The target was a glutaredoxin family protein from Gammaproteobacteria.

Target sequence: MTREREPSMTTRLIVYERLGCHLCEDMVATLAEWREELDIAIERVDVDRSKELAQRYGLRVPVLVCGDREICHFFLDLEALREVLNESESRKR

Starting nanobody, numbered sequentially along the chain: EVQLVESGGGLVQTGDSLRLSCAASGSLARYPLVAWFRQAPGKQRELVARVDDRGSADYADFAKVRFTISRDTAKQTVYLQMSSLRPEDTAVYYCAVFTPPSEYWGQGTQVTVSS

The predicted pose of the binder on its target:
Amino acid sequence: MTREREPSMTTRLIVYERLGCHLCEDMVATLAEWREELDIAIERVDVDRSKELAQRYGLRVPVLVCGDREICHFFLDLEALREVLNESESRKR
Amino acid sequence: EVQLVESGGGLVQTGDSLRLSCAASGSLARYPLVAWFRQAPGKQRELVARVDDRGSADYADFAKVRFTISRDTAKQTVYLQMSSLRPEDTAVYYCAVFTPPSEYWGQGTQVTVSS
């Protein structure tokens, strides 16, 4: 499992998901495999908790977001994620 | 690569039902997500219904009561059963299958609903 890590700039990501969505479960599981390497923290948000979220994201779940930027939907796109993380790193300098 | 061929479209009247079919040239089991989209003239293409490889289906709000997506793994075919059709449902309907990084689309079938 995870061990103590060196302090670093952890990037927060959101996965918009729906109950019973196995594609959502798959995306979260894959992100967990890369958590240490990419230094990311994953927040899971159930879109059915609000009408606005369900309208915006519900049919497209899972949706991976960093800040106000959508990274990918349906399936994890690691290249797109790495690109966003590199941009985030640059802006923090 | 898979080829998808939609059929079952046509000109119908308000209130009619249609069943769209999407025949795949290969195994649909390879695709964790299968969907129907539609595009009306001058509008953006929009998702109508999706079904994953465990049979969980989701629908756009306009389709939730009136449309049903299903797949027949024995026939390698995806269906969209449409009922209570309205003029607003007039569009080209496209079948699509997804397995990252690939997506495959059919050529579309026209559905026209007259008043």
């Amino acid at each position: 499992m995870t061990r103590e890590r060196e302090p670093s700039m952890t990037t927060r990501l959101i996965v918009y998901e729906r109950l019973g969505c196995h594609l959502c479960e798959d995306m979260v599981a894959t992100l967990a495999e890369w958590r240490e390497e990419l230094d990311i923290a994953i927040e899971r948000v159930d879109v059915d908790r609000s009408k606005e979220l369900a309208q915006r994201y519900g049919l497209r779940v899972p949706v991976l977001v960093c800040g106000d930027r959508e990274i990918c939907h349906f399936f994890l796109d690691l290249e797109a994620l790495r690109e966003v993380l590199n941009e985030s790193e640059s802006r923090k300098r | 690569e898979v080829q998808l061929v939609e059929s079952g479209g046509g000109l119908v009247q308000t209130g009619d039902s249609l069943r769209l079919s999407c025949a795949a040239s290969g195994s649909l089991a390879r695709y964790p997500l299968v969907a129907w989209f539609r595009q009306a003239p001058g509008k953006q293409r929009e998702l109508v219904a999706r079904v994953d490889d465990r049979g969980s289906a989701d629908y756009a709000d306009f389709a939730k009561v009136r449309f049903t997506i299903s797949r027949d793994t024995a026939k390698q075919t995806v269906y969209l059963q449409m009922s209570s059709l309205r003029p607003e449902d007039t569009a080209v309907y496209y079948c699509a299958v997804f397995t990252p990084p690939s997506e495959y689309w059919g050529q579309g079938t026209q559905v026209t609903v007259s008043s």

All structures and binding effects here are computed estimates that only experiments could confirm.

The first design combined p.Arg50Phe/p.Asp53Glu in the nanobody's CDR2 and was predicted to impair binding severely. In the starting design, which served as the reference, Arg50 hydrogen-bonded to the backbone of target Leu59 and Val61, and Asp53 to target His22. The mutant could not be placed reliably on the target. Phenylalanine has no side-chain hydrogen-bond donor and glutamate holds its carboxylate farther out than aspartate, so either mutation could have disturbed these bonds.

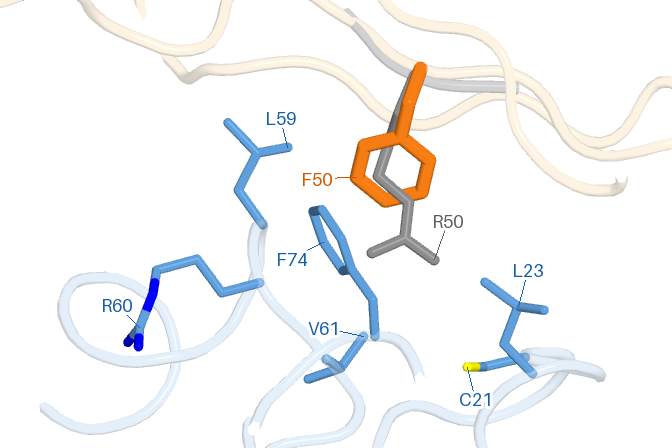
The p.Arg50Phe mutation on the reference pose near target Leu59 and Val61, with the old side chain gray, the new one orange and target residues blue. Throughout, dashed lines are the polar contacts of just the one model drawn; the description keeps to bonds found in a majority of the models.

Binding was also predicted to suffer greatly with p.Asp52Leu/p.Pro100Gly. Asp52 in CDR2 had rested against target His22 and hydrogen-bonded to it, while Pro100 in CDR3 lay against target Phe75. No dependable pose emerged. Leucine cannot accept that hydrogen bond, and glycine gives up both the surface and the stiffness of the proline ring.

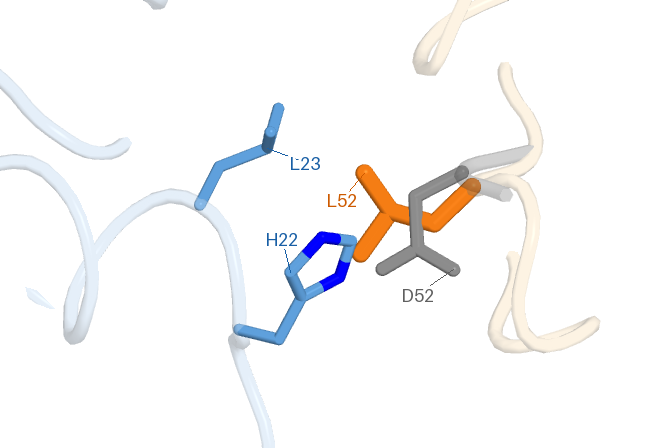
The p.Asp52Leu mutation, overlaid on the reference pose beside target His22 and Leu23.

Next came p.Pro32Thr/p.Arg50Lys, predicted to impair binding heavily. Pro32 in CDR1 had leaned on target Phe75, and the mutant's position was uncertain. Lysine preserves the charge of Arg50 but lacks its broad guanidinium group, which can donate hydrogen bonds to neighboring backbone carbonyls at once. Charge alone may therefore be insufficient, although the loss of Pro32 could also account for the result.

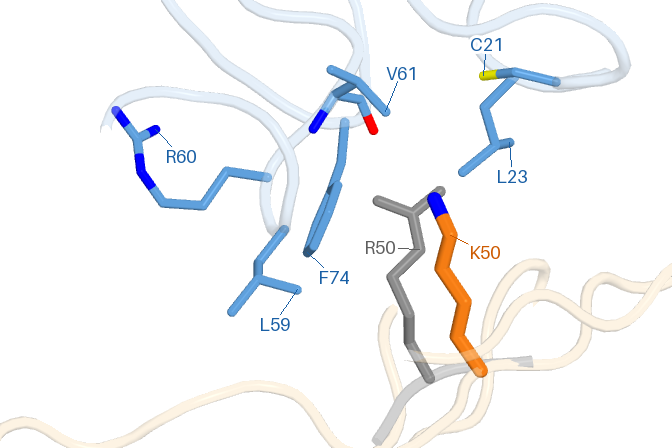
The p.Arg50Lys mutation with target Leu59, Arg60 and Val61.

For p.Asp52Leu/p.Arg54Tyr, the prediction was again a large impairment of binding. Both original CDR2 residues touched target His22, which sits in a helix. Tyrosine can in principle stack with histidine, but the model found no convincing arrangement for this pair, which removed the charges from that contact and added bulky groups.

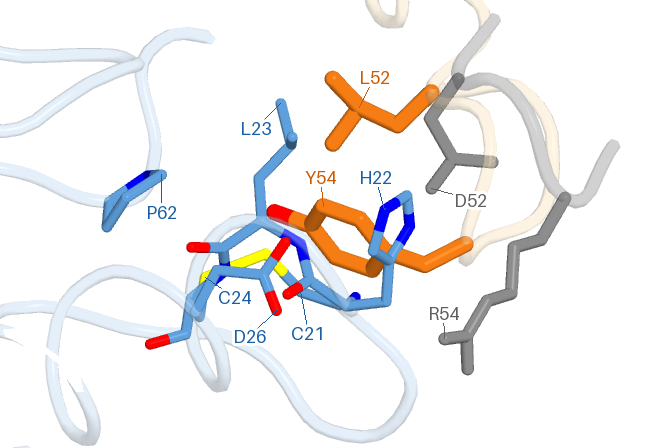
The p.Asp52Leu/p.Arg54Tyr mutations on the reference pose, near target His22 and Asp26.

The p.Leu33Phe/p.Asp52Ser design was predicted to impair binding sharply. Leu33 in CDR1 had nestled against a hydrophobic patch formed by target Leu23, Phe74 and Phe75, and the mutant had no trustworthy pose. A rigid phenyl ring may have crowded that patch, or serine may have been too short to replace Asp52 at target His22.

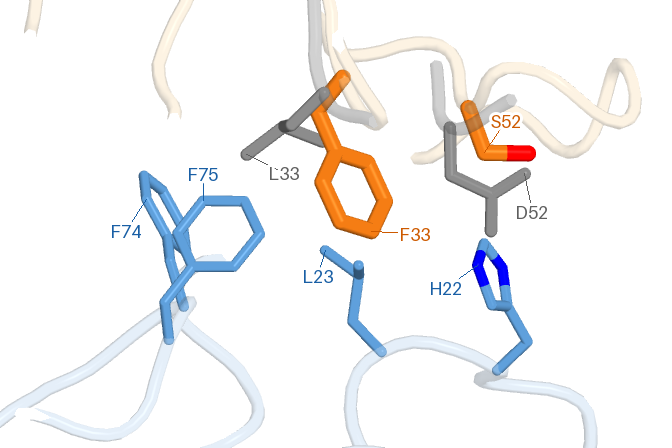
The p.Leu33Phe/p.Asp52Ser mutations on the reference pose, with target His22, Leu23, Phe74 and Phe75.

With p.Arg54Thr/p.Ser56Glu, predicted binding was badly impaired. Arg54 had lain along target His22, whereas Ser56, also in CDR2, only grazed target Gly20. The complex could no longer be modelled with confidence. Threonine lacks arginine's reach, and a larger, charged glutamate may fit poorly so near the target's backbone.

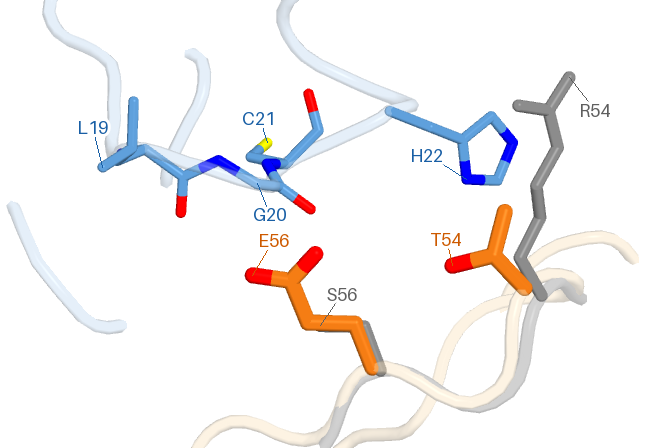
The p.Arg54Thr/p.Ser56Glu mutations on the reference pose, near target Gly20 and His22.

The single CDR3 mutation p.Thr99Ser was predicted to leave binding essentially unchanged. Neither threonine nor serine made lasting contact with the target, so removing a methyl group while retaining the hydroxyl plausibly mattered little. The mutation was not carried forward from this design.

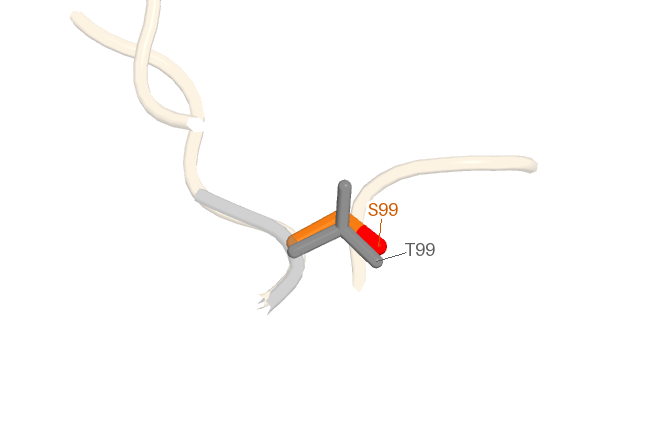
The p.Thr99Ser mutation, with no target residue close enough to be drawn.

Farther along CDR3, p.Pro101Leu/p.Ser102Ala was predicted to improve binding, and this design became the reference. Neither position touched the target consistently before or after, and nanobody Leu33 even lost its packing against target Phe75. The contacts thus did not explain the gain. Replacing a proline frees the backbone and might have let the loop settle differently, but the effects of the two mutations were not separated.

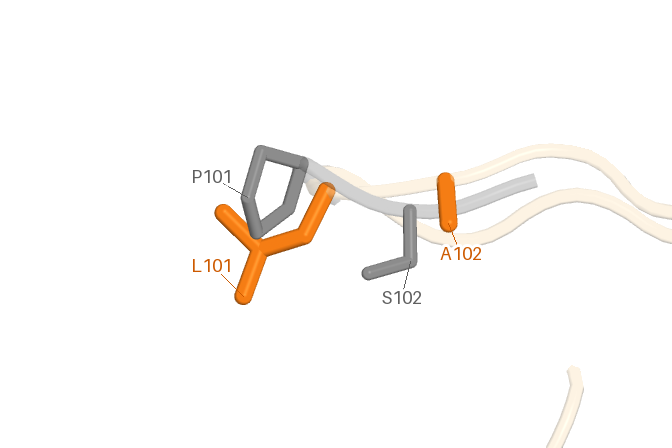
The p.Pro101Leu/p.Ser102Ala mutations, with no target residue within drawing range.

On that background, p.Asp58Met in CDR2 was predicted to improve binding and was carried into a new reference. Asp58 had formed a salt bridge with target Arg18. Methionine gave up that bridge and instead fitted against target Arg18, Cys21 and Val61. Its flexible, nonpolar chain probably suited the cysteine, the valine and the hydrocarbon stem of the arginine. A salt bridge can be worth less than it appears, because charged groups must shed water to pair, and here the single mutation showed that the prediction preferred packing.

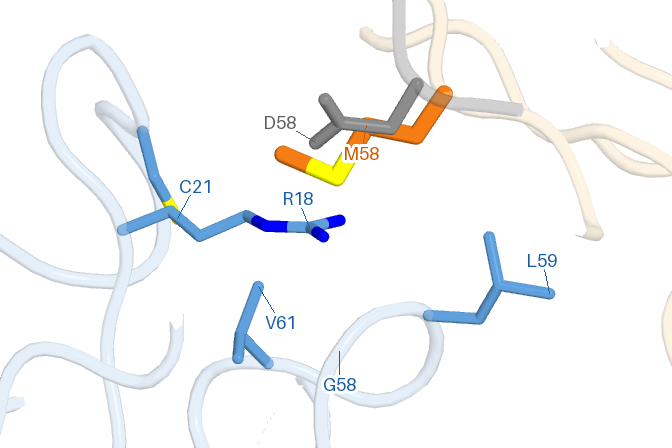
The p.Asp58Met mutation with target Arg18, Cys21 and Val61.

The pair p.Leu33Gly/p.Asp52Asn was predicted to impair binding greatly. In the reference, Leu33 sat against target Leu23 and Phe74, and Asp52 against target His22. The mutant adopted a different pose, in which Gly33 merely brushed target Leu78 and Asn52 brushed target Asp26. Deleting the leucine side chain and neutralizing the aspartate apparently left too little to hold the original orientation.

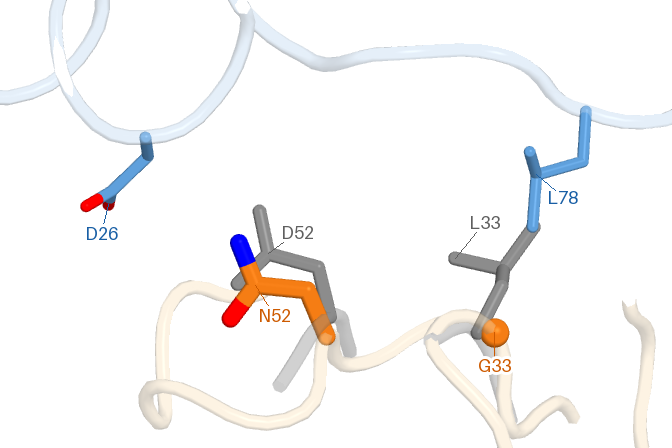
The p.Leu33Gly/p.Asp52Asn mutations near target Asp26 and Leu78, with the old nanobody laid onto the new pose.

A steep loss of predicted binding followed p.Leu33Lys/p.Tyr59Asn. Nanobody Tyr59 in CDR2 had made only glancing contact with target Leu59, and the mutant yielded no reliable complex. Lysine at position 33 would put a charge against the nonpolar target Leu23 and Phe74, a likely penalty, though the tyrosine may also have helped support its own loop.

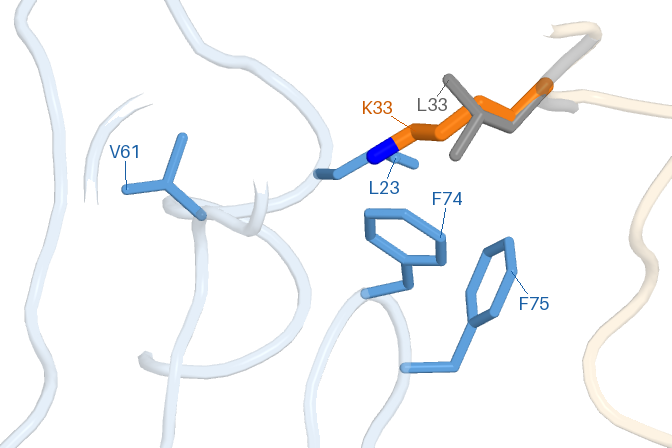
The p.Leu33Lys mutation on the reference pose, facing target Leu23, Phe74 and Phe75.

Combining p.Asp52Leu/p.Tyr59Val was predicted to impair binding severely. The old contacts, Asp52 with target His22 and the light touch of Tyr59 on target Leu59, gave way to an unresolved pose. Leucine at position 52 had now fared poorly alongside several different mutations, which suggested, without isolating it, that the aspartate mattered.

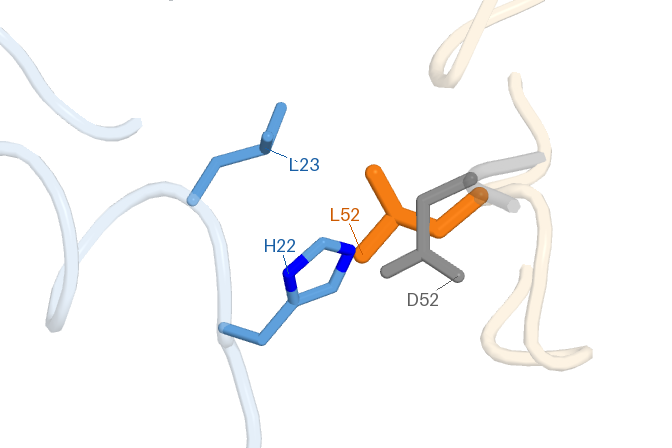
The p.Asp52Leu mutation superimposed on the reference pose, next to target His22 and Leu23.

In CDR3, p.Phe98Ala/p.Thr99Ile was predicted to impair binding by a wide margin. Phe98 had pressed against target Phe74 and Phe75, whereas alanine hardly reached Phe75. Position 99 only skimmed target Phe75, whether as threonine or isoleucine. The added hydrophobic bulk next door thus did not replace the lost aromatic contact.

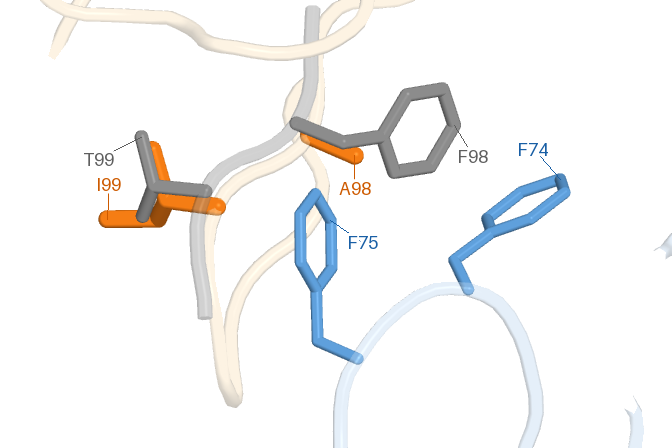
The p.Phe98Ala/p.Thr99Ile mutations with target Phe74 and Phe75.

The CDR2 mutations p.Asp52Pro/p.Ser56Gly produced a large predicted impairment of binding. Asp52 had contacted target His22 and Ser56 had lightly touched target Gly20, but neither replacement stayed in contact, and the pose shifted. Proline restricts the backbone and glycine loosens it, so the loop may have changed shape. Nanobody Arg54 gained a salt bridge with target Asp26, which was evidently not enough to compensate.

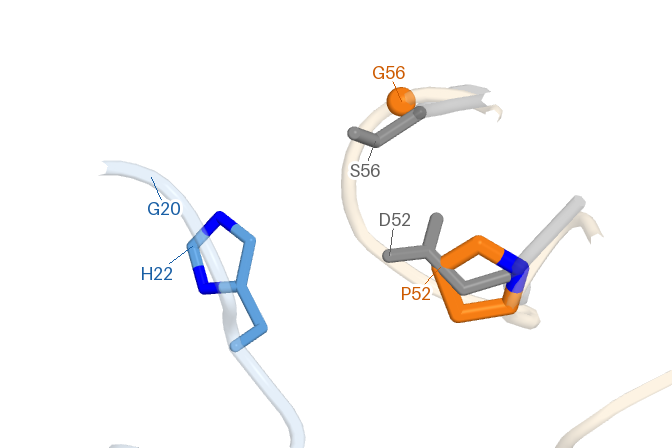
The p.Asp52Pro/p.Ser56Gly mutations with target Gly20 and His22.

On its own, p.Phe98Gly was predicted to impair binding drastically. Without the ring that had met target Phe74 and Phe75, the nanobody had no well-defined position. This design isolated the importance of Phe98 and, together with the alanine variant, suggested that the target's aromatic pair needs a large nonpolar partner.

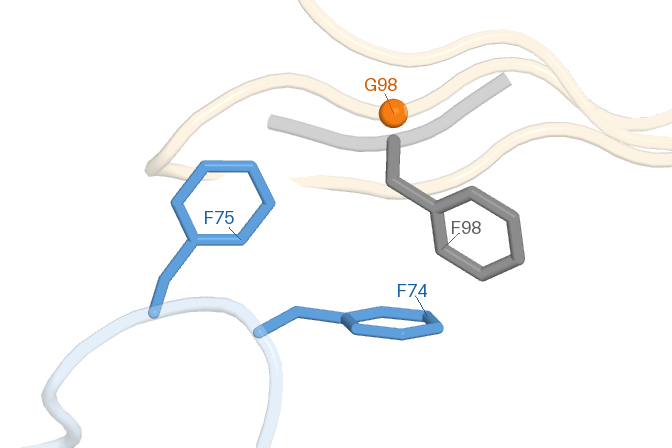
The p.Phe98Gly mutation on the reference pose, beside target Phe74 and Phe75.

The p.Leu33Phe/p.Asp52Ser pair was then applied to the current reference, where it was predicted to impair binding strongly. Again no credible pose replaced the contacts of Leu33 with target Leu23 and Phe74 and of Asp52 with target His22. The mutations adopted elsewhere had not made this pair tolerable.

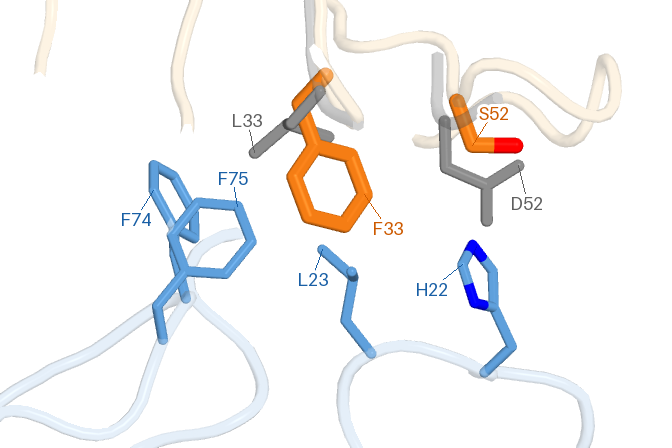
The p.Leu33Phe/p.Asp52Ser mutations overlaid on the reference pose, near target His22, Leu23 and Phe74.

With p.Ala57Thr/p.Thr99Ser, binding was predicted to improve, and both mutations entered the reference. Position 57 in CDR2 had no sustained target contact with either side chain, and position 99 continued to graze target Phe75. Elsewhere, nanobody Arg54 gained a salt bridge with target Asp26, so a subtle adjustment of CDR2 may have helped. Although p.Thr99Ser alone had been neutral, that was on a different background, and the gain could not be assigned to either mutation.

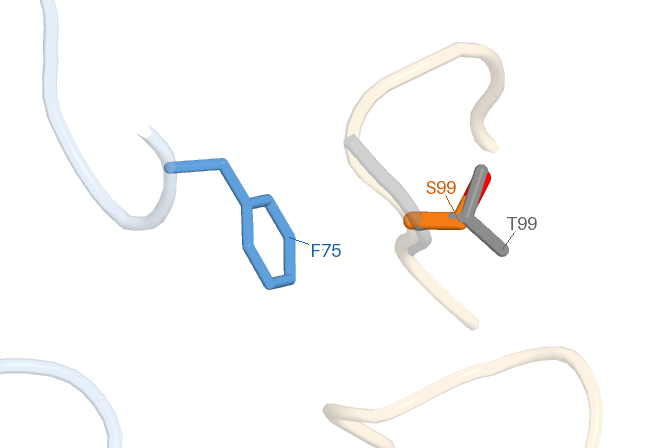
The p.Thr99Ser mutation beside target Phe75.

The p.Arg50Phe/p.Ser99Asn design was predicted to impair binding severely and was not kept. Ser99 had been only marginally in touch with target Phe75, while Arg50 still hydrogen-bonded to the backbone of target Leu59 and Val61. As with the earlier Arg50 replacements, the pose became uncertain, making the loss of the arginine the likelier cause.

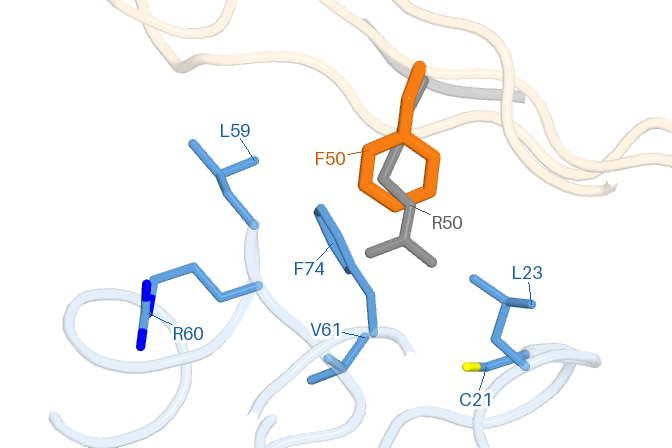
The p.Arg50Phe mutation laid onto the reference pose, with target Leu59, Arg60 and Val61.

The best design overall carried p.Ala57Thr/p.Asp58Met/p.Thr99Ser/p.Pro101Leu/p.Ser102Ala. It was predicted to bind far better than the starting nanobody, with a confidently modelled interface.

Final sequence: EVQLVESGGGLVQTGDSLRLSCAASGSLARYPLVAWFRQAPGKQRELVARVDDRGSTMYADFAKVRFTISRDTAKQTVYLQMSSLRPEDTAVYYCAVFSPLAEYWGQGTQVTVSS

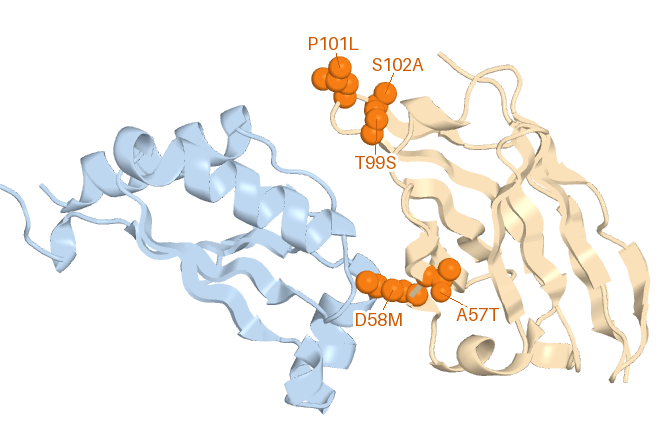
The whole final complex, with the target pale blue, the nanobody pale orange and side chains that differ from the start as orange spheres.

Against this target, the predictions favored nonpolar packing combined with precisely placed polar groups. The target's Leu23, Phe74 and Phe75 were best served by an aromatic ring at nanobody position 98, a medium-sized aliphatic leucine at 33, and prolines at 32 and 100. Near target Arg18, Cys21 and Val61, a flexible nonpolar methionine at nanobody position 58 was preferred to a salt-bridging aspartate. Framework Leu47 supplied further packing against target Leu59.

On the polar side, the predictions favored keeping nanobody Arg50 to bond with the backbone of target Leu59 and Val61, and the short, acidic Asp52 to bond with target His22. In the final model, the long, basic Arg54 lay against target His22 and paired with target Asp26, while the small Ser56 hydrogen-bonded to the backbone of target Gly20. Support was most direct at nanobody positions 58 and 98, since the other contact residues were mutated only in pairs, if at all.

The predictions argued against shrinking Phe98, against replacing Arg50 or Asp52 even with similar residues, and against removing, enlarging or charging the side chain of Leu33. They favored preserving these nanobody anchors while extending the packing at position 58 and varying nearby loop positions that make little direct contact.